# Fitting an antibody to glutaredoxin-1

How does an antibody grip a surface where charges of both signs sit among hydrophobic side chains and exposed backbone? Covering such a surface strips away water, and each polar group that is buried needs a new partner. This is the problem posed by mammalian glutaredoxin-1, a small thiol-disulfide oxidoreductase.

Target sequence: MAQEFVNCKIQPGKVVVFIKPTCPYCRRAQEILSQLPIKQGLLEFVDITATNHTNEIQDYLQQLTGARTVPRVFIGKDCIGGCSDLVSLQQSGELLTRLKQIGALQ

Starting antibody Fv: VH: EVKLEESGGGLVQPGGSMKLSCVASRFEFELLKFNWVRQSPEKGLEWVAQIPVEDDELATHYAESVKGRFTISRDDSKSSVYLQMNNLRAEDTGIYYCTGTFSANWGQGTLVTVSA VL: DIVMTQAAPSVPVTPGESVSISCRSSKSLPHRYGIFGLYWFLQRPGQSPQLLIYRASYRLSGVPDRFSGSGSGTAFTLRISRVEAEDVGVYYCMQSFQFPYTFGAGTKLELK

Computed backbone of the complex, before any changes:
């Protein structure tokens, strides 16, 4: 259930972020990514608290990526990490480069 | 370009203590994680410690060779990272760098020399 | 601990040649859903290290396109086509797949 839930969201060419609505780091990740000219439909924020399986989803994210924390950020099929990793990628200028490489930018 | 500037190194006797500082000129310092990495002719590059953002679920990490002797810390209000080094040994001698994940160029580092 | 091995301590090269620098890990490094990085750094004489490649194959913006990274599993390669004099220095691989992060011992690129 959790495995299938997570795996079906991760797609080539798409940016997917697993979040909890009350998490301030998740809000910052949303701000960073929502300001970018990402093609419509290629940026998705997945609320893991929207189901009864939040803990199972976080356990699977731990198994899959090495961390159970949110935000959990995927650019295409690559997990780049959490909020601090996203901020680092942004500050280095590499975020736009990676988005362009997967065809996600307008 | 964002710079990380290390300071606080010097000459110290074995068993002594020293505190290194790293100052960032970066906005959003509190959202970043930082590492200390050291370099010596004998061991090359060696990762020393990492401090994450302030979060209940994230932990500091240390190289086994420094556990119990070194403490990494941060003061977000001063955009600073610190490395407290206690019970120093000759093998701790080297240039200490403070780095982020995607720092294109590292600073010059700060030299720590542990010598009798 | 994951041991990163750069078998060649030095590689002599003539300007204009292409060269490959190898790095092997003691444990297979995952590629798909992990956030782990395989990094390549260059340290020029008298300078601090600088990042060239992250996540095995992504060239950092501003790094010349004659540098490329490849590999998977336990074997990774940095290729430098048409080597220039400014490419002289020591090349290090590093893994961040698990703590402790570990570096290779370095490979020195020298002009003949």
């Amino acid at each position: 259930m959790a495995q299938e839930f997570v795996n079906c969201k991760i797609q080539p060419g798409k940016v997917v972020v697993f979040i909890k609505p009350t998490c301030p780091y998740c809000r910052r990740a949303q701000e960073i990514l929502s300001q970018l000219p990402i093609k419509q439909g290629l940026l998705e924020f997945v609320d893991i608290t929207a189901t009864n399986h939040t803990n199972e989803i976080q356990d699977y994210l731990q198994q899959l990526t090495g961390a159970r924390t949110v935000p959990r950020v995927f650019i295409g099929k690559d997990c780049i990490g959490g909020c601090s990793d996203l901020v680092s990628l942004q500050q280095s200028g590499e975020l736009l480069t990676r988005l362009k490489q997967i065809g996600a930018l307008q | 370009e964002v710079k990380l500037e290390e300071s606080g190194g010097g000459l110290v006797q074995p068993g002594g203590s020293m505190k290194l500082s790293c100052v960032a000129s970066r906005f959003e310092f509190e959202l970043l994680k930082f590492n200390w990495v050291r370099q010596s002719p004998e061991k090359g590059l060696e990762w020393v410690a990492q401090i994450p953002v302030e979060d209940d679920e994230l932990a500091t990490h240390y190289a086994e060779s420094v556990k119990g002797r070194f403490t990494i810390s941060r003061d977000d209000s001063k955009s600073s990272v610190y490395l407290q080094m206690n019970n120093l040994r000759a093998e701790d001698t080297g240039i200490y760098y403070c780095t982020g994940t995607f720092s294109a160029n590292w600073g010059q580092g700060t030299l720590v020399t542990v010598s009798a | 601990d994951i041991v990163m091995t750069q078998a060649a301590p030095s590689v002599p090269v003539t300007p204009g040649e292409s060269v490959s620098i190898s790095c092997r890990s003691s444990k297979s490094l995952p590629h798909r859903y992990g956030i782990f990085g395989l990094y390549w750094f260059l340290q020029r004489p008298g300078q601090s290290p600088q990042l060239l490649i992250y996540r095995a194959s992504y060239r950092l913006s501003g790094v010349p396109d004659r540098f490329s990274g490849s590999g998977s599993g336990t074997a990774f390669t940095l290729r430098i086509s048409r080597v220039e004099a400014e490419d002289v220095g020591v090349y290090y691989c590093m893994q961040s797949f698990q703590f402790p992060y570990t570096f290779g011992a370095g490979t020195k690129l020298e002009l003949k």

All structures here are computer models, and every outcome is predicted from them rather than measured. Numbering runs sequentially along each chain and follows no antibody scheme.

In the starting model, our first lead, the heavy chain lies against target helices bearing Tyr25, Arg28 and Asp85 to Ser92. The light chain reaches target Leu64, Asp78 and the helix around Glu94.

## CDR-L2 and the target helices

Q: Does light-chain A56L hurt predicted binding?

A: No, predicted binding is essentially unchanged, and the starting design stays. Neither alanine nor leucine keeps contact with the target from this CDR-L2 position. Next door, light-chain Arg55 trades its salt bridge to target Asp78 for packing and a backbone hydrogen bond at target Ile80, perhaps an even exchange.

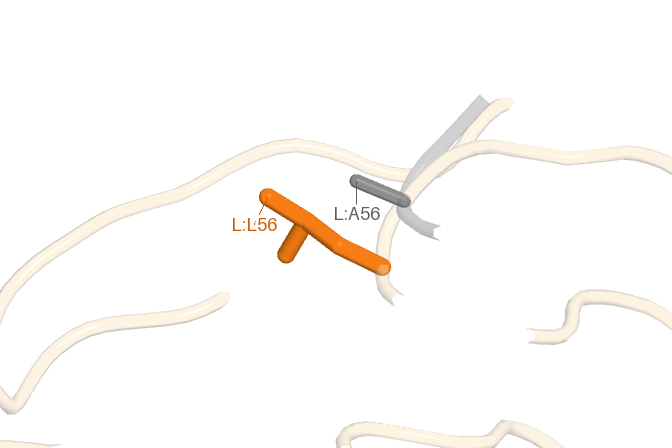
Light-chain A56L, with the old side chain gray and the new one orange; target residues, blue in close-ups, are too distant to appear here. Each close-up shows one of several predicted models, with close polar atoms joined by dashes; the text counts only contacts that most of the models share.

Q: Do heavy-chain E54W and F102Y improve modelled binding?

A: No, they make it worse in the model and are dropped. In CDR-H2, Trp54 rests against target Tyr25 but lacks the backbone hydrogen bond that Glu54 made to it. In CDR-H3, Tyr102 still meets target Ser88 and Leu89 but loses Ser92. Either mutation could be responsible.

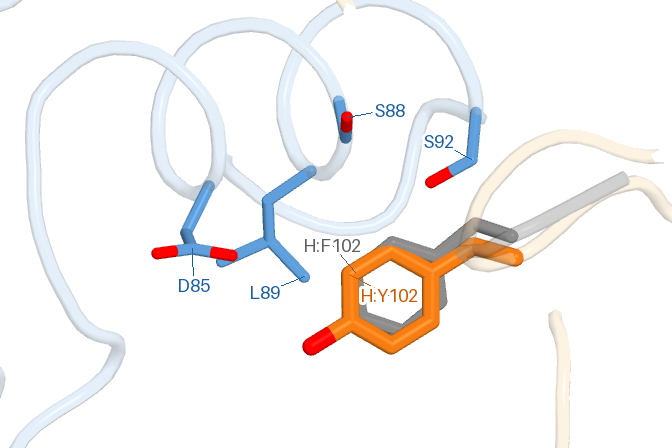
Heavy-chain F102Y with target Asp85, Ser88, Leu89 and Ser92.

## Around target Tyr25 and Ser84

Q: Does heavy-chain V53A compromise predicted binding relative to the current lead?

A: No, it is a predicted improvement and becomes the current lead. Val53 in CDR-H2 packed against target Tyr25, whereas alanine only grazes target Ser84. The smaller residue may let the loop settle better, though the contacts alone do not explain the gain.

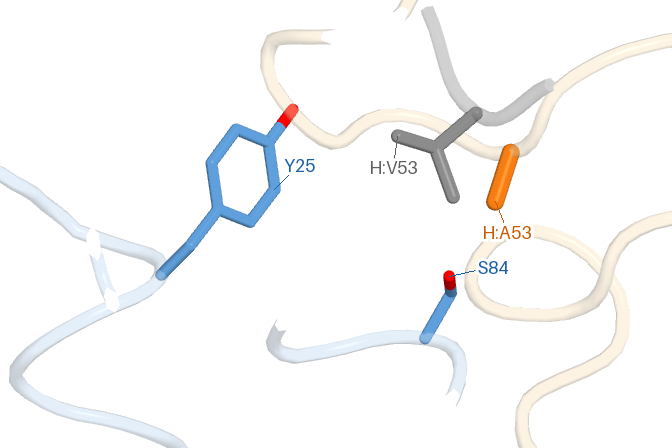
Heavy-chain V53A with target Tyr25 and Ser84.

Q: Plainly, is heavy-chain D56Y expected to help or harm binding?

A: It harms predicted binding, so Asp56 stays. The aspartate lay against target Thr69, while tyrosine merely brushes target Gly82 and Ser84. Light-chain Ile35 also loses its packing with target Ile80. The ring seems to find no useful seat.

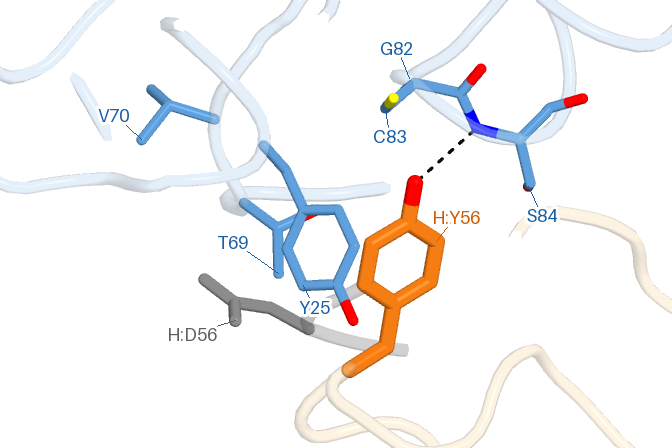
Heavy-chain D56Y with target Tyr25, Thr69, Gly82 and Ser84.

Q: What do heavy-chain L31R and K33D, with light-chain R55G and L60Y, do to computed affinity?

A: They lower it sharply in the prediction, and the mutant is discarded. It cannot be placed reliably on the target, so we know only what was there before. Heavy-chain Lys33 and light-chain Arg55 formed salt bridges with target Asp85 and Asp78, respectively. Heavy-chain Leu31 touched target Tyr25, Arg28 and Val87, and light-chain Leu60 touched target Glu94. Removing those bridges while putting like charges near target Arg28 and Asp85 is a plausible cause.

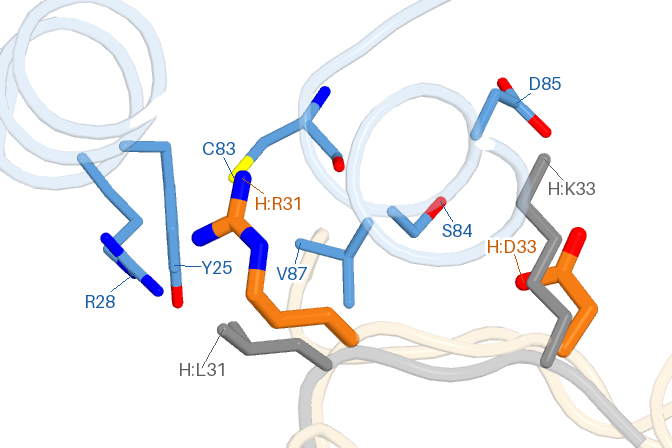
Heavy-chain L31R and K33D, laid onto the earlier design's pose, with target Tyr25, Arg28, Asp85 and Val87.

Q: How does heavy-chain D55E change predicted binding?

A: It boosts predicted binding and is carried forward. Asp55 touched target Tyr25 and hydrogen-bonded to Ser84. Glu55 keeps the tyrosine contact, adds target Cys83 and bonds to the Ser84 backbone, while light-chain Tyr33 gains target Gly66. Target Cys83 and Ser84 begin a helix, where free backbone NH groups typically welcome a carboxylate. The extra methylene may make that approach more comfortable.

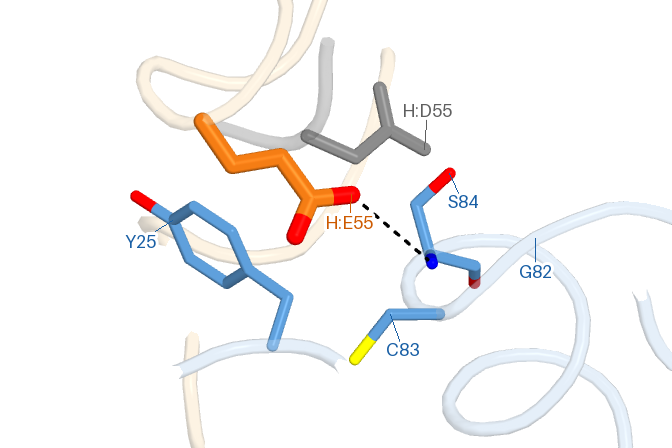
Heavy-chain D55E with target Tyr25, Gly82, Cys83 and Ser84.

## Along target Cys79 to Asp85

Q: Do heavy-chain K33R and L58G, with light-chain G34A and I35L, hurt modelled binding?

A: No, they are predicted to help, and all four join the current lead. Heavy-chain Arg33 keeps the salt bridge to target Asp85 but gives up lysine's packing with Ser84, and position 58 holds no lasting contact either way. Light-chain Ala34, like glycine, skims target Cys79. Light-chain Leu35 loses a backbone hydrogen bond to that cysteine and most of the contact with target Ile80.

The gains appear elsewhere: heavy-chain Glu54 packs against target Tyr25, and Glu55 adds contact with target Gly82 and a hydrogen bond to Ser84. No single mutation can take the credit.

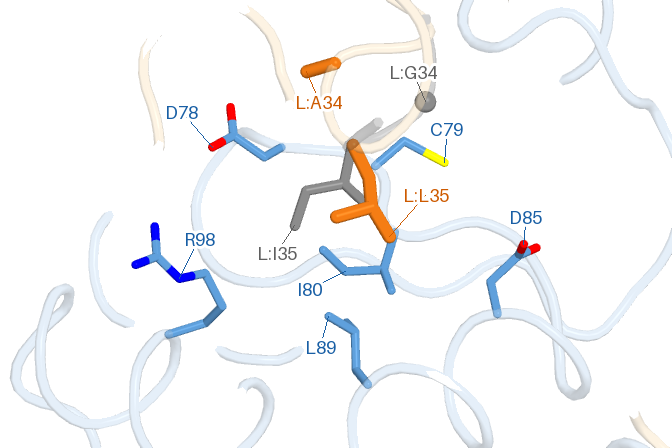
Light-chain I35L and G34A with target Asp78, Cys79, Ile80 and Asp85.

Q: Does heavy-chain E57G improve predicted binding?

A: No, it is roughly neutral in the model, and the current lead stands. Neither residue engages the target steadily from this CDR-H2 position. Light-chain Phe36 picks up target Leu89, to no evident benefit.

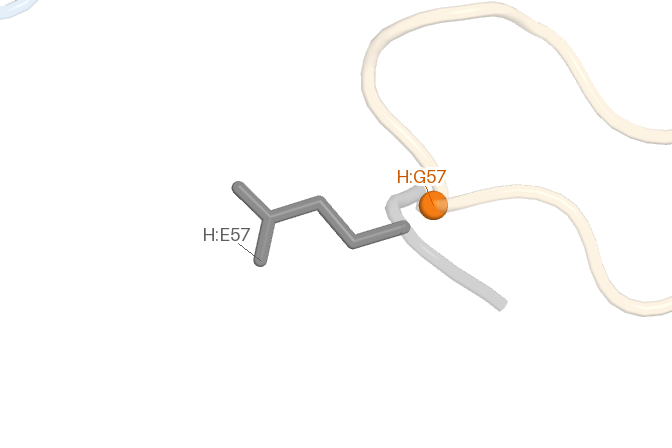
Heavy-chain E57G, with no target residue near enough to draw.

Q: Does heavy-chain E55I compromise computed binding relative to the current lead?

A: Yes, computed binding suffers, so Glu55 stays. Isoleucine fits against target Tyr25, Cys83 and Ser84, but its side chain cannot make glutamate's hydrogen bonds. Heavy-chain Leu31 and Glu54 also lose their packing with target Tyr25. A new bond from heavy-chain Asp56 to target Ser84 apparently fails to compensate.

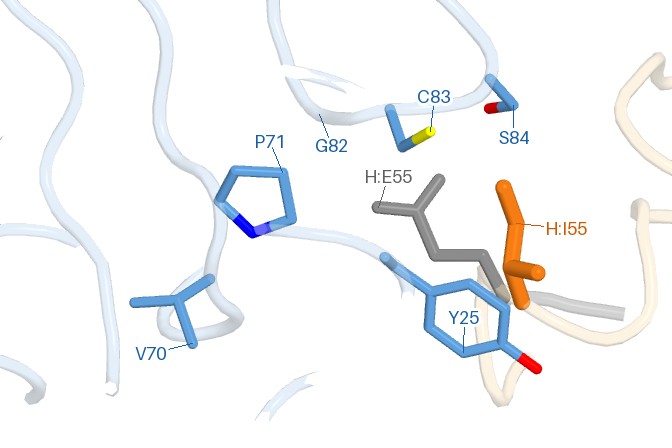
Heavy-chain E55I with target Tyr25, Gly82, Cys83 and Ser84.

## The light-chain loops and CDR-H2

Q: Simply put, are light-chain Y33L and Y54T predicted to help or harm binding?

A: They harm predicted binding badly, and both tyrosines stay. Tyr33 in CDR-L1 covered target Thr65 and Gly66 and bonded to the latter's backbone, whereas leucine lies against target Leu64. Framework Tyr54 hydrogen-bonded to target Glu94 and Arg98, whereas threonine scarcely reaches Arg98. Heavy-chain Phe102 loses target Ser92 and Glu94 as well. Tyrosine's combination of reach and a hydroxyl probably matters, but we cannot say at which position it matters more.

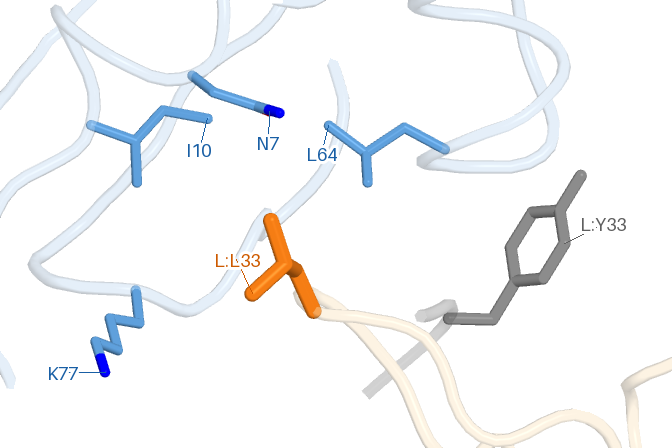
Light-chain Y33L, with the old binder laid onto the new pose, beside target Asn7, Ile10, Leu64 and Lys77.

Q: What do heavy-chain E55D and light-chain Y33D, R55S and S61N do to predicted affinity?

A: They lower predicted affinity, and none is kept. Heavy-chain Asp55 preserves the hydrogen bonds to target Cys83 and Ser84, so the shorter acid can reach them too. Light-chain Asn61 keeps serine's bonds to target Glu94 and Thr97 and adds the Gly93 backbone. The likelier costs are light-chain Asp33, which retains only a faint touch on target Thr65, and light-chain Ser55, which forfeits the salt bridge to target Asp78.

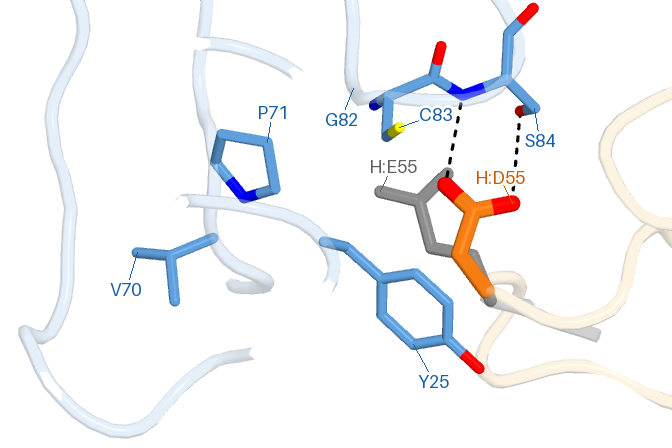
Heavy-chain E55D with target Tyr25, Gly82, Cys83 and Ser84.

Q: Briefly, how does heavy-chain E55M change modelled binding?

A: It erodes modelled binding and is set aside. Methionine lies against target Tyr25 and Cys83, and its backbone bonds to the tyrosine, but the carboxylate's bonds to target Cys83 and Ser84 vanish. Heavy-chain Leu31 and Glu54 again stop packing with target Tyr25. Length and flexibility alone seem insufficient here.

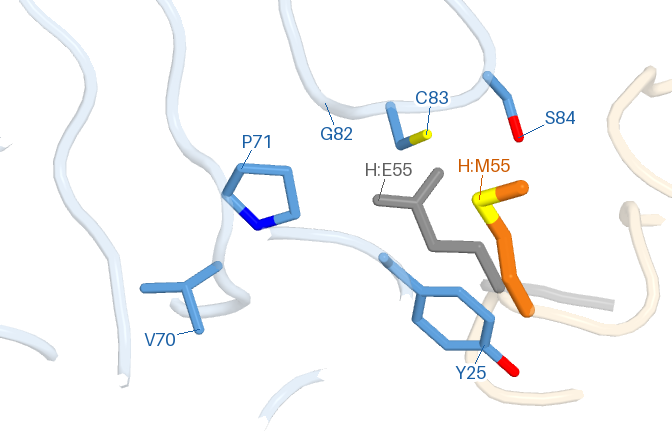
Heavy-chain E55M with target Tyr25, Gly82, Cys83 and Ser84.

## CDR-H3 and CDR-H2

Q: Do heavy-chain E57G and F102L hurt predicted binding?

A: No, they help in the model, and the pair enters the current lead. Position 57 remains out of steady contact. Leu102 keeps phenylalanine's packing with target Leu89 and Ser92 but leaves Glu94, and heavy-chain Glu55 loses target Gly82. Since E57G alone was neutral on the same lead, F102L probably drives the gain. Leucine may fit better, although no new contact accounts for it.

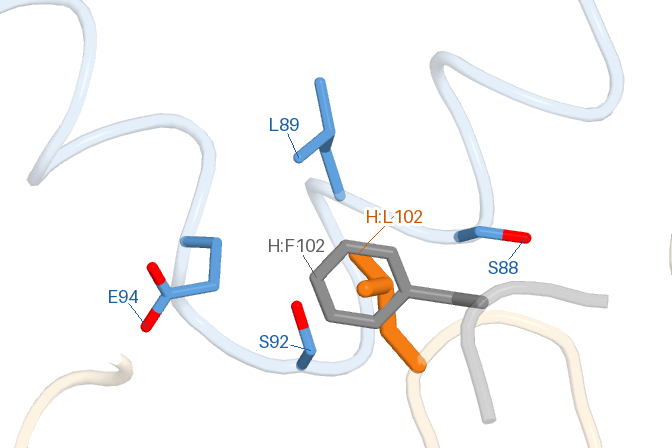
Heavy-chain F102L with target Ser88, Leu89, Ser92 and Glu94.

Q: Does heavy-chain E55I improve predicted binding in this new background?

A: No, predicted binding worsens, and glutamate is retained. Isoleucine again offers only packing where there were hydrogen bonds to target Cys83 and Ser84. Heavy-chain Leu31 loses target Tyr25 and Ser84, and heavy-chain Glu54 loses its bond to Tyr25. Heavy-chain Arg33 and Asp56 now bond to target Ser84, evidently without making up the difference.

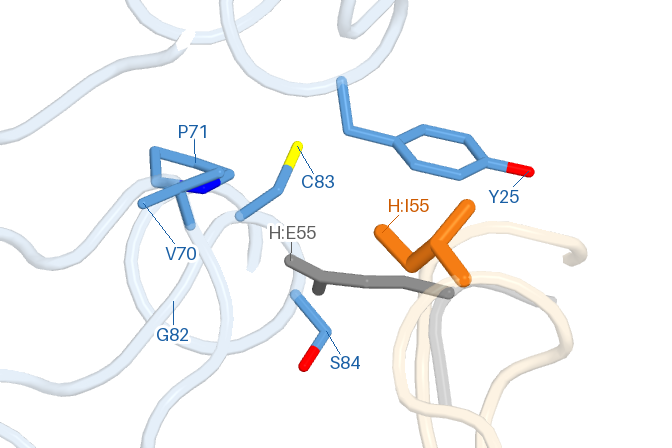
Heavy-chain E55I with target Tyr25, Val70, Pro71, Cys83 and Ser84.

## CDR-L1 and CDR-H1

Q: Do light-chain R32T and L35G compromise computed binding relative to the current lead?

A: No, they are a computed improvement, and both are adopted. Thr32 keeps arginine's packing with target Leu64 and adds a hydrogen bond to its backbone. Leu35 had no stable contact, but Gly35 pairs backbone to backbone with target Cys79 and Ile80. Light-chain Ala34 does likewise with target Thr65. Glycine may let CDR-L1 lie closer to the target strand, though the two mutations are not tested separately.

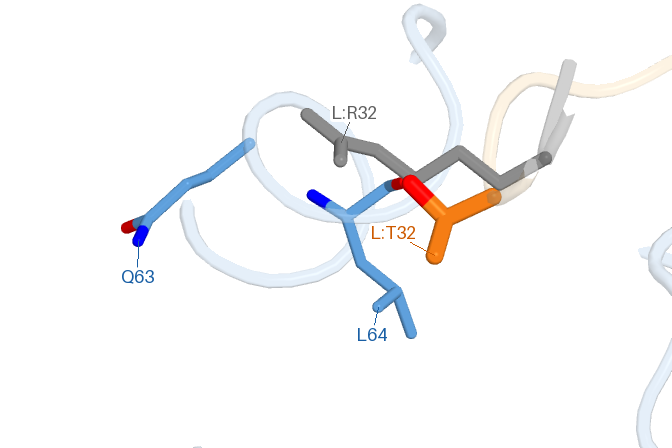
Light-chain R32T with target Gln63 and Leu64.

Q: In plain terms, does heavy-chain E28D help or harm predicted binding?

A: Neither, really: the prediction holds steady, and Glu28 stays. Both acids form a salt bridge from CDR-H1 to target Arg28, suggesting that charge matters more than length. A backbone bond between heavy-chain Glu1 and target Gln91 disappears at little apparent cost.

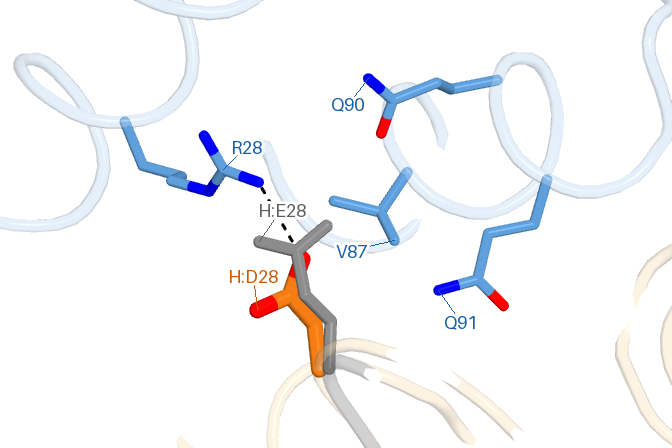
Heavy-chain E28D with target Arg28, Val87, Gln90 and Gln91.

Q: What do heavy-chain L31Y and light-chain F36A do to expected affinity?

A: They lower expected affinity and are not kept. Heavy-chain Tyr31 retains leucine's contacts with target Tyr25, Ser84 and Val87 and adds Arg28 and Cys83. Light-chain Ala36, however, loses phenylalanine's packing with target Asp85 and Leu89, and its neighbours Ala34 and Gly35 let go of target Cys79. That points toward F36A without proving it.

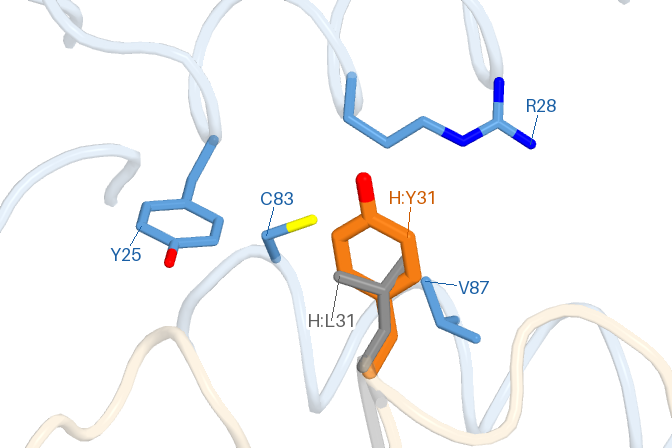
Heavy-chain L31Y with target Tyr25, Arg28, Cys83 and Val87.

## The whole interface

The best design is the lead that emerges with light-chain R32T and L35G, and it is predicted to bind far better than the start, with a confidently modelled interface. Relative to the start, it carries heavy-chain K33R, V53A, D55E, E57G, L58G and F102L, and light-chain R32T, G34A and I35G.

Final sequence: VH: EVKLEESGGGLVQPGGSMKLSCVASRFEFELLRFNWVRQSPEKGLEWVAQIPAEEDGGATHYAESVKGRFTISRDDSKSSVYLQMNNLRAEDTGIYYCTGTLSANWGQGTLVTVSA VL: DIVMTQAAPSVPVTPGESVSISCRSSKSLPHTYAGFGLYWFLQRPGQSPQLLIYRASYRLSGVPDRFSGSGSGTAFTLRISRVEAEDVGVYYCMQSFQFPYTFGAGTKLELK

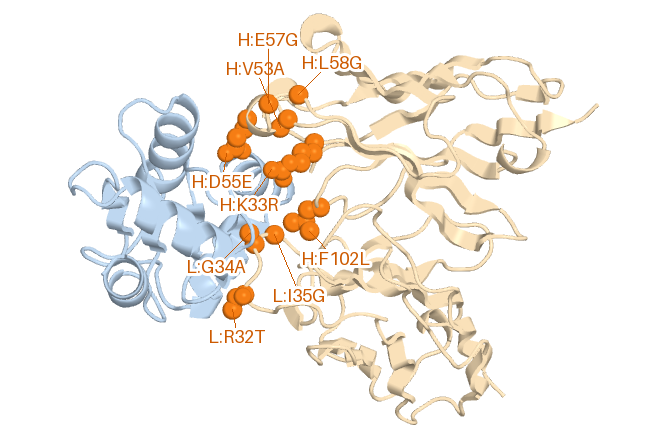
The final complex, with the target pale blue, the binder pale orange and side chains that differ from the start as orange spheres.

So what does this target want? On the heavy chain, the predictions most clearly favor glutamate at 55, hydrogen-bonded to the helix that begins at target Cys83. They also favor an acid at 28 facing target Arg28, a base at 33 facing target Asp85, a small residue at 53, and leucine at 102 against target Leu89. Heavy-chain Leu31 and Leu32 supply packing around target Val87.

On the light chain, where the evidence comes from combined mutations, the predictions favor Thr32, Ala34 and Gly35 bonding to target backbone, with Phe36 against target Leu89. They favor keeping light-chain Tyr33 and Tyr54, Arg55 opposite target Asp78, and a hydrogen-bonding residue at 61 near target Glu94 and Thr97.

They argue against hydrophobic replacements at heavy-chain 55, tyrosine at heavy-chain 56, and combinations that break the salt bridges or shrink the light-chain aromatics. In these models, a larger side chain is no guarantee of a better grip, and well-placed polar contacts are worth protecting.